Editing a nanobody against a phage protein

The target is a phage protein from Pseudomonadota, possibly a single domain of it, and the binder is a nanobody. All structures and binding effects here are computed predictions, not experimental findings.

Target sequence: MQPKTPWNPSLKAMNRVKNPLPIPSDCQHCGDTVEIVHHDELYGRSYGDWPWAYRCKGCGSYVGMHPFTNIPLGTLATTEMREARKRCKSPFEALYKSGKLTRSDAYKRLAEKLGIEHEACHFGWFDVEMCHKAEQAAREIFIEIYRS

Starting design: QVQLQESGGGLVQAGGSLRLSCAASGRTLIGGPMGWFRQAPGKEREFVAAINRSSGRTKYVDSVKGRFTISRDNSKNTVYLEMNSLKPEDTAVYYCGAAWIGGFSMSDPDLYNYWGQGTQVTVSS

Residues are numbered sequentially along each chain, without an antibody numbering scheme. The starting design engages the target through all three binding loops. In CDR1, Arg27, Thr28 and Ile30 lie along target residues 115 to 117, with Ile30 also reaching target Trp125 and Met130. In CDR2, Ser54 hydrogen-bonds to target Asp127, Arg57 rests on target Cys30 and Gly31, and Lys59 forms a salt bridge with target Asp26. In CDR3, Trp100 and Ile101 meet target Trp125, while residues 103 to 105 follow the target loop from Pro22 to Gln28.

Each candidate is made from the best design so far and compared with it.

Problem: Is predicted binding lower or higher after editing arginine 57 to tyrosine?

Solution: Higher. Arginine touches only target Cys30 and Gly31, whereas tyrosine also covers target Gln28 and His29. A flat ring probably fits this loop better than a flexible, charged chain. The edit is carried forward.

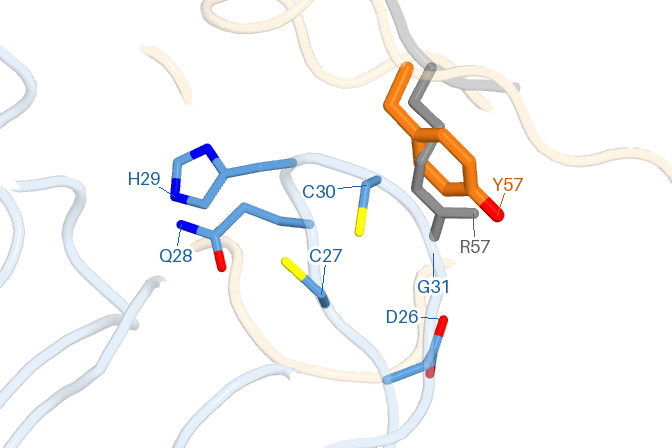
Arginine 57 to tyrosine beside target Asp26 to Gly31, with the old side chain gray, the new one orange and target residues blue. These views use one predicted model apiece and draw its polar contacts as dashes; only those that persist from model to model count as bonds in the text.

Problem: Is predicted binding preserved with glycine 103 to phenylalanine and serine 105 to glycine?

Solution: No, it is reduced. Phe103 gains contact with target Leu21, Pro24, Pro72 and Thr75, but hydrogen bonds to target Gln28 and Ser25 disappear, as does the salt bridge from binder Lys59. The new packing apparently cannot repay these polar losses. Neither edit is kept.

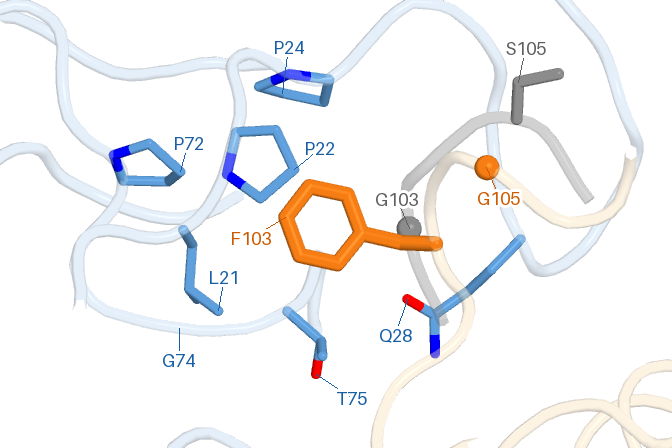
Glycine 103 to phenylalanine and serine 105 to glycine, with target Leu21, Pro24, Gln28 and Thr75.

Problem: Say what editing the binder's glycine 31 to arginine is predicted to do to the interaction.

Solution: It loosens it greatly. Glycine only grazes target Asp127, while arginine forms salt bridges with both Asp127 and Glu129. However, binder Arg27 leaves target Ile116 and Glu117, and binder Ile30 leaves target Trp125. Accommodating the long side chain seems to displace CDR1, and the edit is dropped.

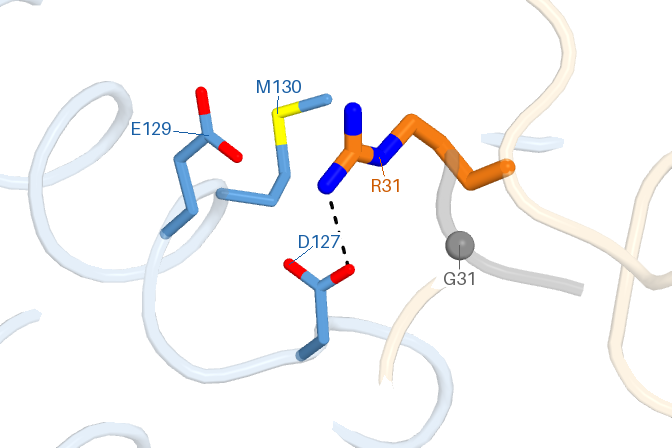
Binder glycine 31 to arginine, with target Asp127, Glu129 and Met130.

Problem: Is predicted binding lower or higher after serine 54 to alanine and tyrosine 57 to glutamate?

Solution: Much lower. The candidate cannot be placed reliably on the target, so its contacts are unknown. Alanine lacks the hydroxyl that bonds to target Asp127, and glutamate replaces the ring lying on target Gln28 to Gly31. Either could matter, and both are discarded.

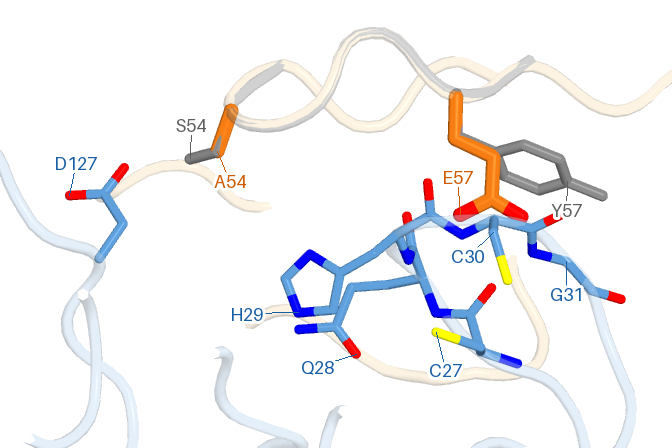
Serine 54 to alanine and tyrosine 57 to glutamate, laid onto the earlier design's pose, with target Cys27 to Gly31 and Asp127.

Problem: Does predicted binding hold with tyrosine 57 to glycine and serine 105 to aspartate?

Solution: No, it falls sharply. Gly57 keeps none of the ring's contacts. Asp105 retains a hydrogen bond involving the backbone at target Ser25, but brings negative charge near target Asp26. Lost packing and repulsion may both contribute, and the pair is set aside.

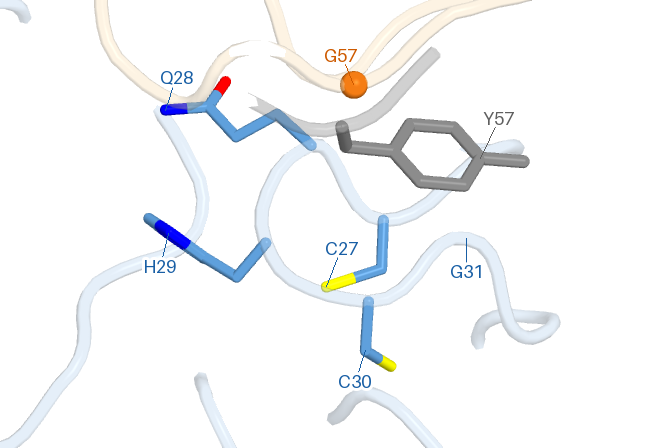
Tyrosine 57 to glycine, with target Cys27 to Gly31.

Problem: What is isoleucine 30 to valine predicted to do to the interaction?

Solution: Nothing notable. Valine still touches target Ile116 and Trp125, and trades Met130 for Phe126. This hydrophobic patch appears to accept either branched side chain. With no gain, Ile30 stays.

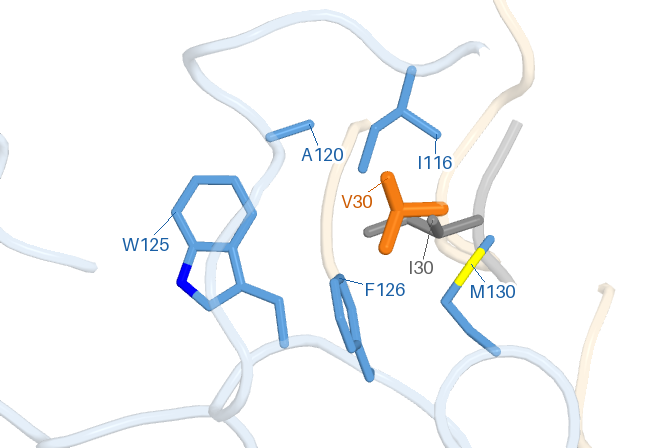
Isoleucine 30 to valine, with target Ile116, Trp125, Phe126 and Met130.

Problem: Is predicted binding lower or higher after leucine 111 to valine?

Solution: Neither; it is essentially the same. The shorter valine no longer reaches target Pro22, and binder Tyr57 slips off target Gln28, while binder Gly103 gains a backbone hydrogen bond with target Asp26. The leucine contact looks dispensable, but the edit offers no advantage and is not adopted.

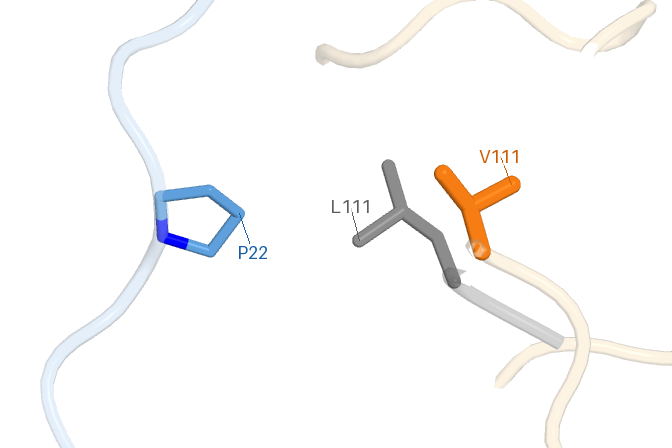
Leucine 111 to valine, with target Pro22.

Problem: Is predicted binding preserved with isoleucine 101 to valine and phenylalanine 104 to asparagine?

Solution: Preserved and improved. Val101 keeps the contacts with target Leu21, Thr75 and Trp125. Asn104 stays against target Pro22 and Pro24 but gives up Leu21. A small polar residue may suit a loop offering backbone hydrogen bonds, though these packing changes do not explain the gain or show which edit supplies it. Both are carried forward.

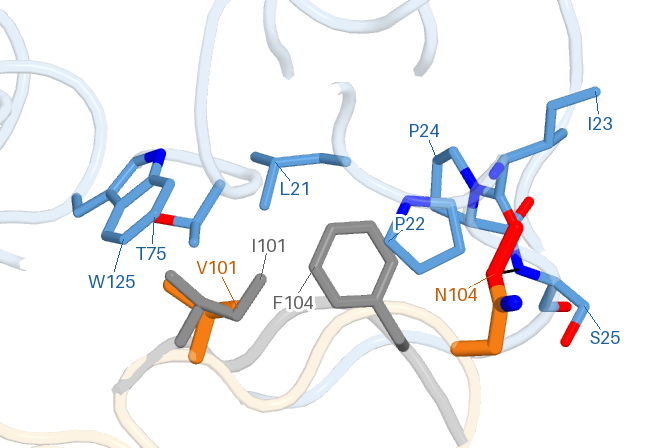
Isoleucine 101 to valine and phenylalanine 104 to asparagine, with target Leu21 to Ser25, Thr75 and Trp125.

Problem: Say what serine 54 to glutamine and glycine 103 to alanine are predicted to do to the interaction.

Solution: They loosen it greatly. Gln54 hydrogen-bonds to the backbone of target Trp125 in place of serine's bond to Asp127. Ala103, like glycine, makes only glancing contact. Binder Trp100 also loses target Trp125, and binder Val101 loses target Thr75, suggesting that CDR3 shifts. The pair is dropped.

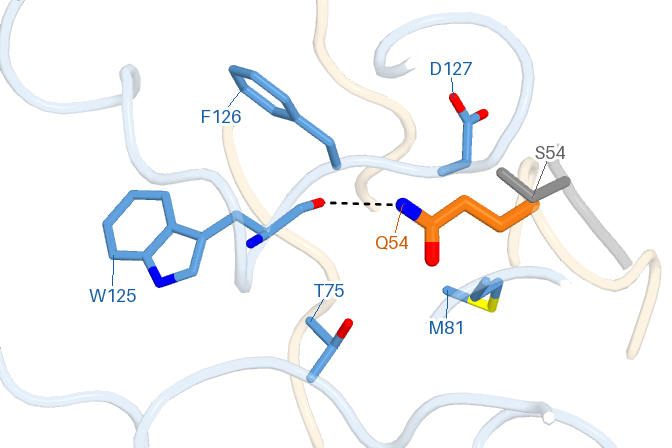
Serine 54 to glutamine, with target Thr75, Met81 and Trp125 to Asp127.

Problem: Is predicted binding lower or higher after serine 54 to glutamine alone?

Solution: Much lower. Glutamine still touches target Asp127 but makes no hydrogen bond to it, and a new salt bridge from binder Arg27 to target Glu117 does not compensate. This edit alone could account for the previous candidate's decline, probably because glutamine is too long here. Ser54 stays.

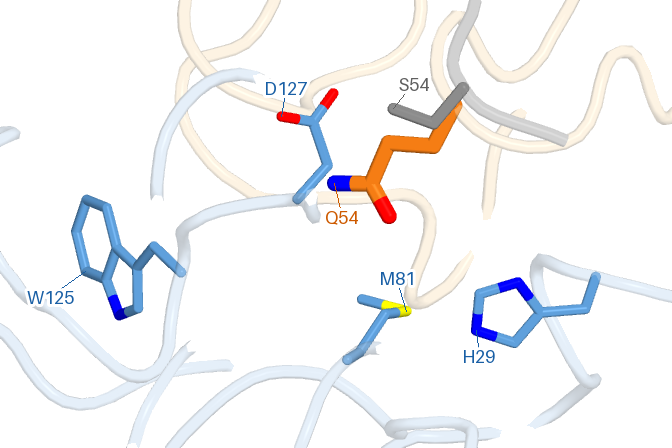
Serine 54 to glutamine, with target His29, Met81, Trp125 and Asp127.

Problem: Is predicted binding preserved with valine 101 to threonine and serine 105 to aspartate?

Solution: No, it is greatly reduced. Thr101 puts a hydroxyl beside hydrophobic target Leu21 and Trp125 and loses target Thr75. Asp105 again sits near target Asp26. Repulsion is a plausible cause in both aspartate candidates, though neither isolates it. These edits are discarded despite added CDR1 contacts.

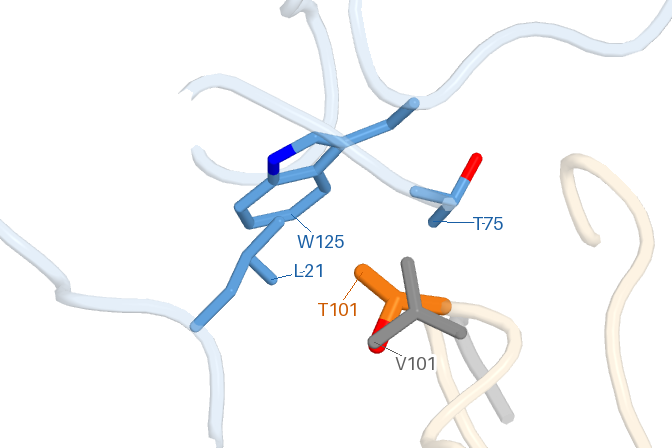
Valine 101 to threonine, with target Leu21, Thr75 and Trp125.

Problem: What is valine 101 to proline predicted to do to the interaction?

Solution: Very little; the interaction holds. Proline keeps target Trp125 but loses Leu21 and Thr75, so those two contacts seem optional. Its ring is still nonpolar, and its rigidity may offset the reduced packing. The best design so far retains Val101.

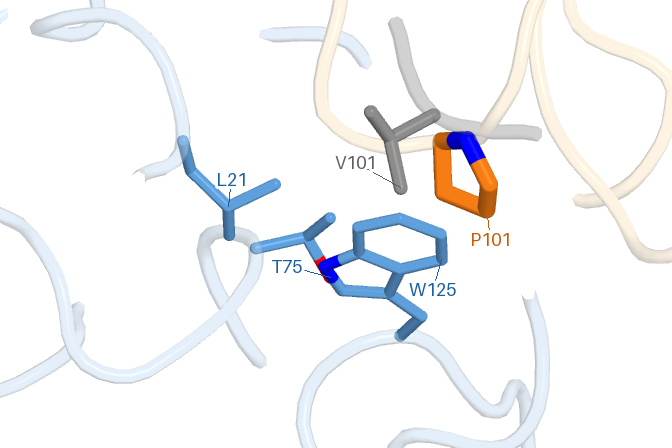
Valine 101 to proline, with target Leu21, Thr75 and Trp125.

Problem: Is predicted binding lower or higher after serine 54 to asparagine?

Solution: Much lower. Asparagine both touches and hydrogen-bonds to target Asp127, just as serine does, and the only loss is between binder Val101 and target Thr75. The contacts do not explain so large a drop, though the site may need serine's small size as well as its bond. The edit is dropped.

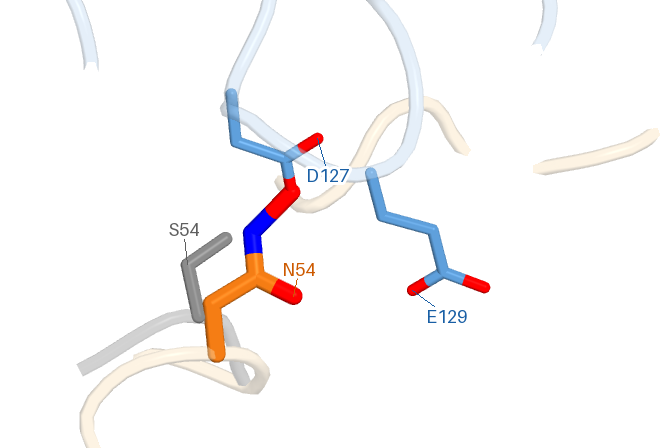
Serine 54 to asparagine, with target Asp127 and Glu129.

Problem: Does predicted binding hold with threonine 28 to leucine and glycine 103 to alanine?

Solution: No, it falls steeply. Leu28 loses threonine's backbone hydrogen bond with target Gly115 and its contact with target Ile116. Neighbouring binder Arg27 and Ile30 lose contacts too, while Ala103 only brushes the target. This points toward a disturbed CDR1, although the leucine is not tested alone. Neither edit is kept.

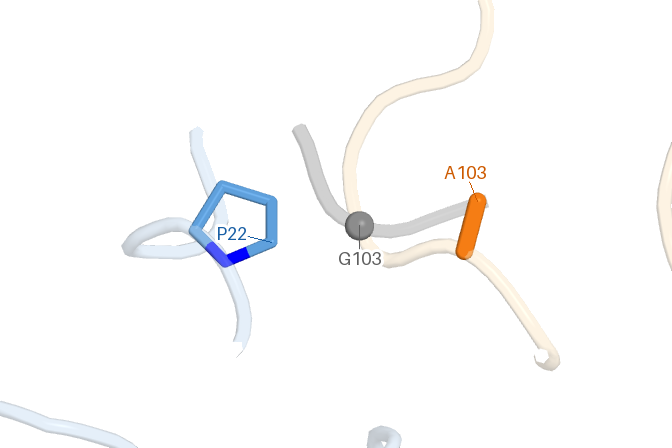
Glycine 103 to alanine, with target Pro22.

Problem: Say what serine 54 to arginine and serine 105 to arginine are predicted to do to the interaction.

Solution: They loosen it greatly, and no dependable pose emerges. The serines sit by target Asp127 and Asp26, so positive charges might seem suitable. Crowding at 54 would fit the glutamine and asparagine results, but without a pose this remains a guess. Both serines stay.

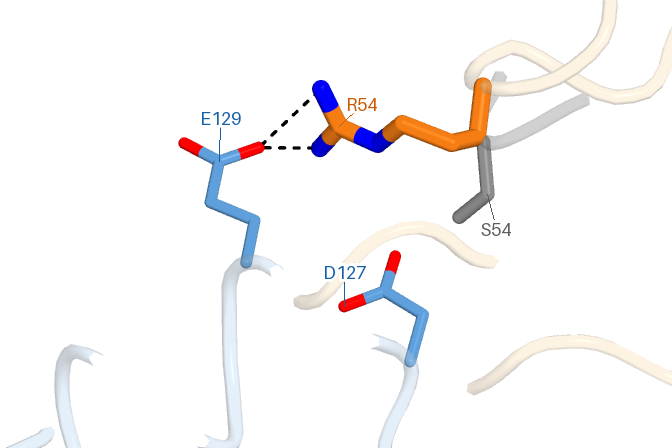
Serine 54 to arginine, with target Asp127 and Glu129.

Problem: Is predicted binding lower or higher after glycine 103 to aspartate and tyrosine 114 to valine?

Solution: Much lower. Asp103 rests on target Pro24, Val114 loses tyrosine's light contact with target Glu117, and binder Tyr57 leaves target His29, although contacts form elsewhere. An acid may be unwelcome near target Asp26, but the two effects cannot be separated. The pair is set aside.

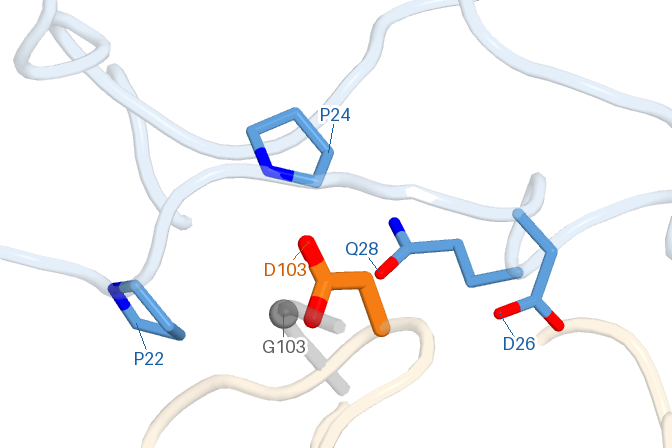
Glycine 103 to aspartate, with target Pro22, Pro24, Asp26 and Gln28.

Problem: Is predicted binding preserved with valine 101 to proline and glycine 103 to alanine?

Solution: Preserved and improved. Pro101 again keeps only target Trp125, Ala103 grazes target Pro22, and binder Asn52 gains a hydrogen bond to target Gln28. Since proline alone changes little, alanine appears to help, at least in its company. Both residues restrict the backbone and may steady CDR3. Both are carried forward.

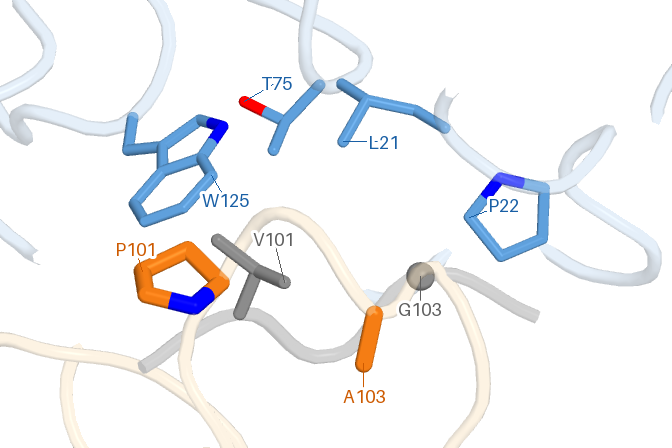
Valine 101 to proline and glycine 103 to alanine, with target Leu21, Pro22, Thr75 and Trp125.

Problem: What are asparagine 52 to glutamate and tyrosine 57 to phenylalanine predicted to do to the interaction?

Solution: They loosen it greatly. Glu52 touches target Gln28 without asparagine's hydrogen bond. Phe57 keeps target His29 to Gly31 but loses Gln28, as does binder Met106. The contacts around this glutamine seem to unravel together, though neither edit can be singled out. Both are dropped.

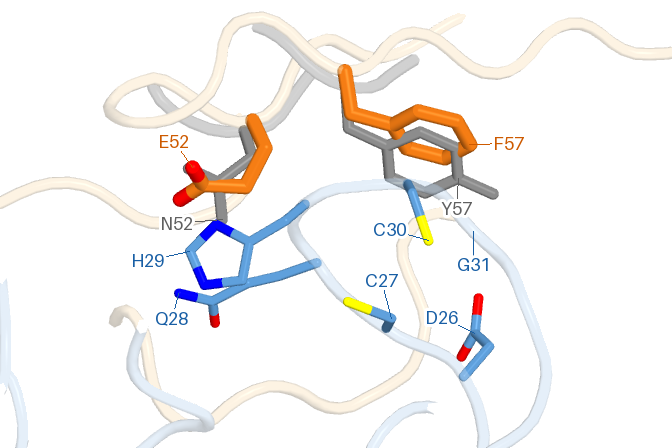
Asparagine 52 to glutamate and tyrosine 57 to phenylalanine, with target Asp26 to Gly31.

The best design overall carries arginine 57 to tyrosine, isoleucine 101 to proline (by way of valine), glycine 103 to alanine and phenylalanine 104 to asparagine. It is predicted to bind far better than the start, with a confidently modelled interface.

Final design: QVQLQESGGGLVQAGGSLRLSCAASGRTLIGGPMGWFRQAPGKEREFVAAINRSSGYTKYVDSVKGRFTISRDNSKNTVYLEMNSLKPEDTAVYYCGAAWPGANSMSDPDLYNYWGQGTQVTVSS

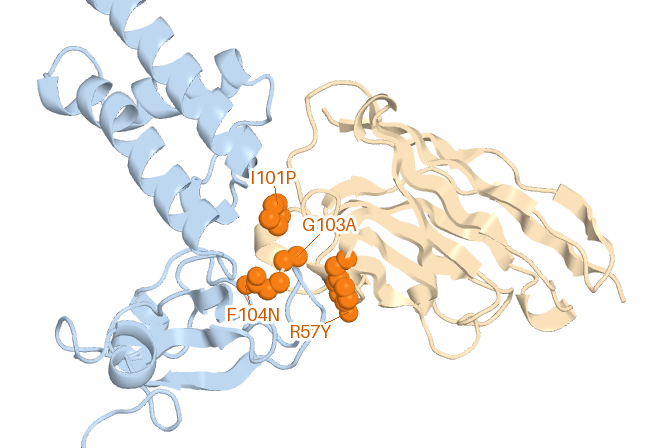
The final complex, with the target pale blue, the binder pale orange and side chains that differ from the start as orange spheres.

Against this target, the predictions favor a binder that keeps CDR1 seated: Thr28 bonded to the backbone of target Gly115, a branched hydrophobic residue at 30 against target Ile116 and Trp125, and glycine rather than arginine at 31. In CDR2 they favor Ser54 at target Asp127, Tyr57 across target Gln28 to Gly31, and Asn52 bonded to target Gln28, with Lys59 still paired to target Asp26. In CDR3 they favor Trp100 and a compact nonpolar residue at 101 against target Trp125, alanine at 103 alongside Pro101, and Asn104, which hydrogen-bonds to the backbone of target Pro22.

The predictions argue against larger side chains at 54 and against new salt bridges that cost existing packing. More tentatively, because these edits come only in pairs, they also disfavor bulk at 103 and acidic residues at 52, 57, 103 or 105, along the target loop that carries Asp26.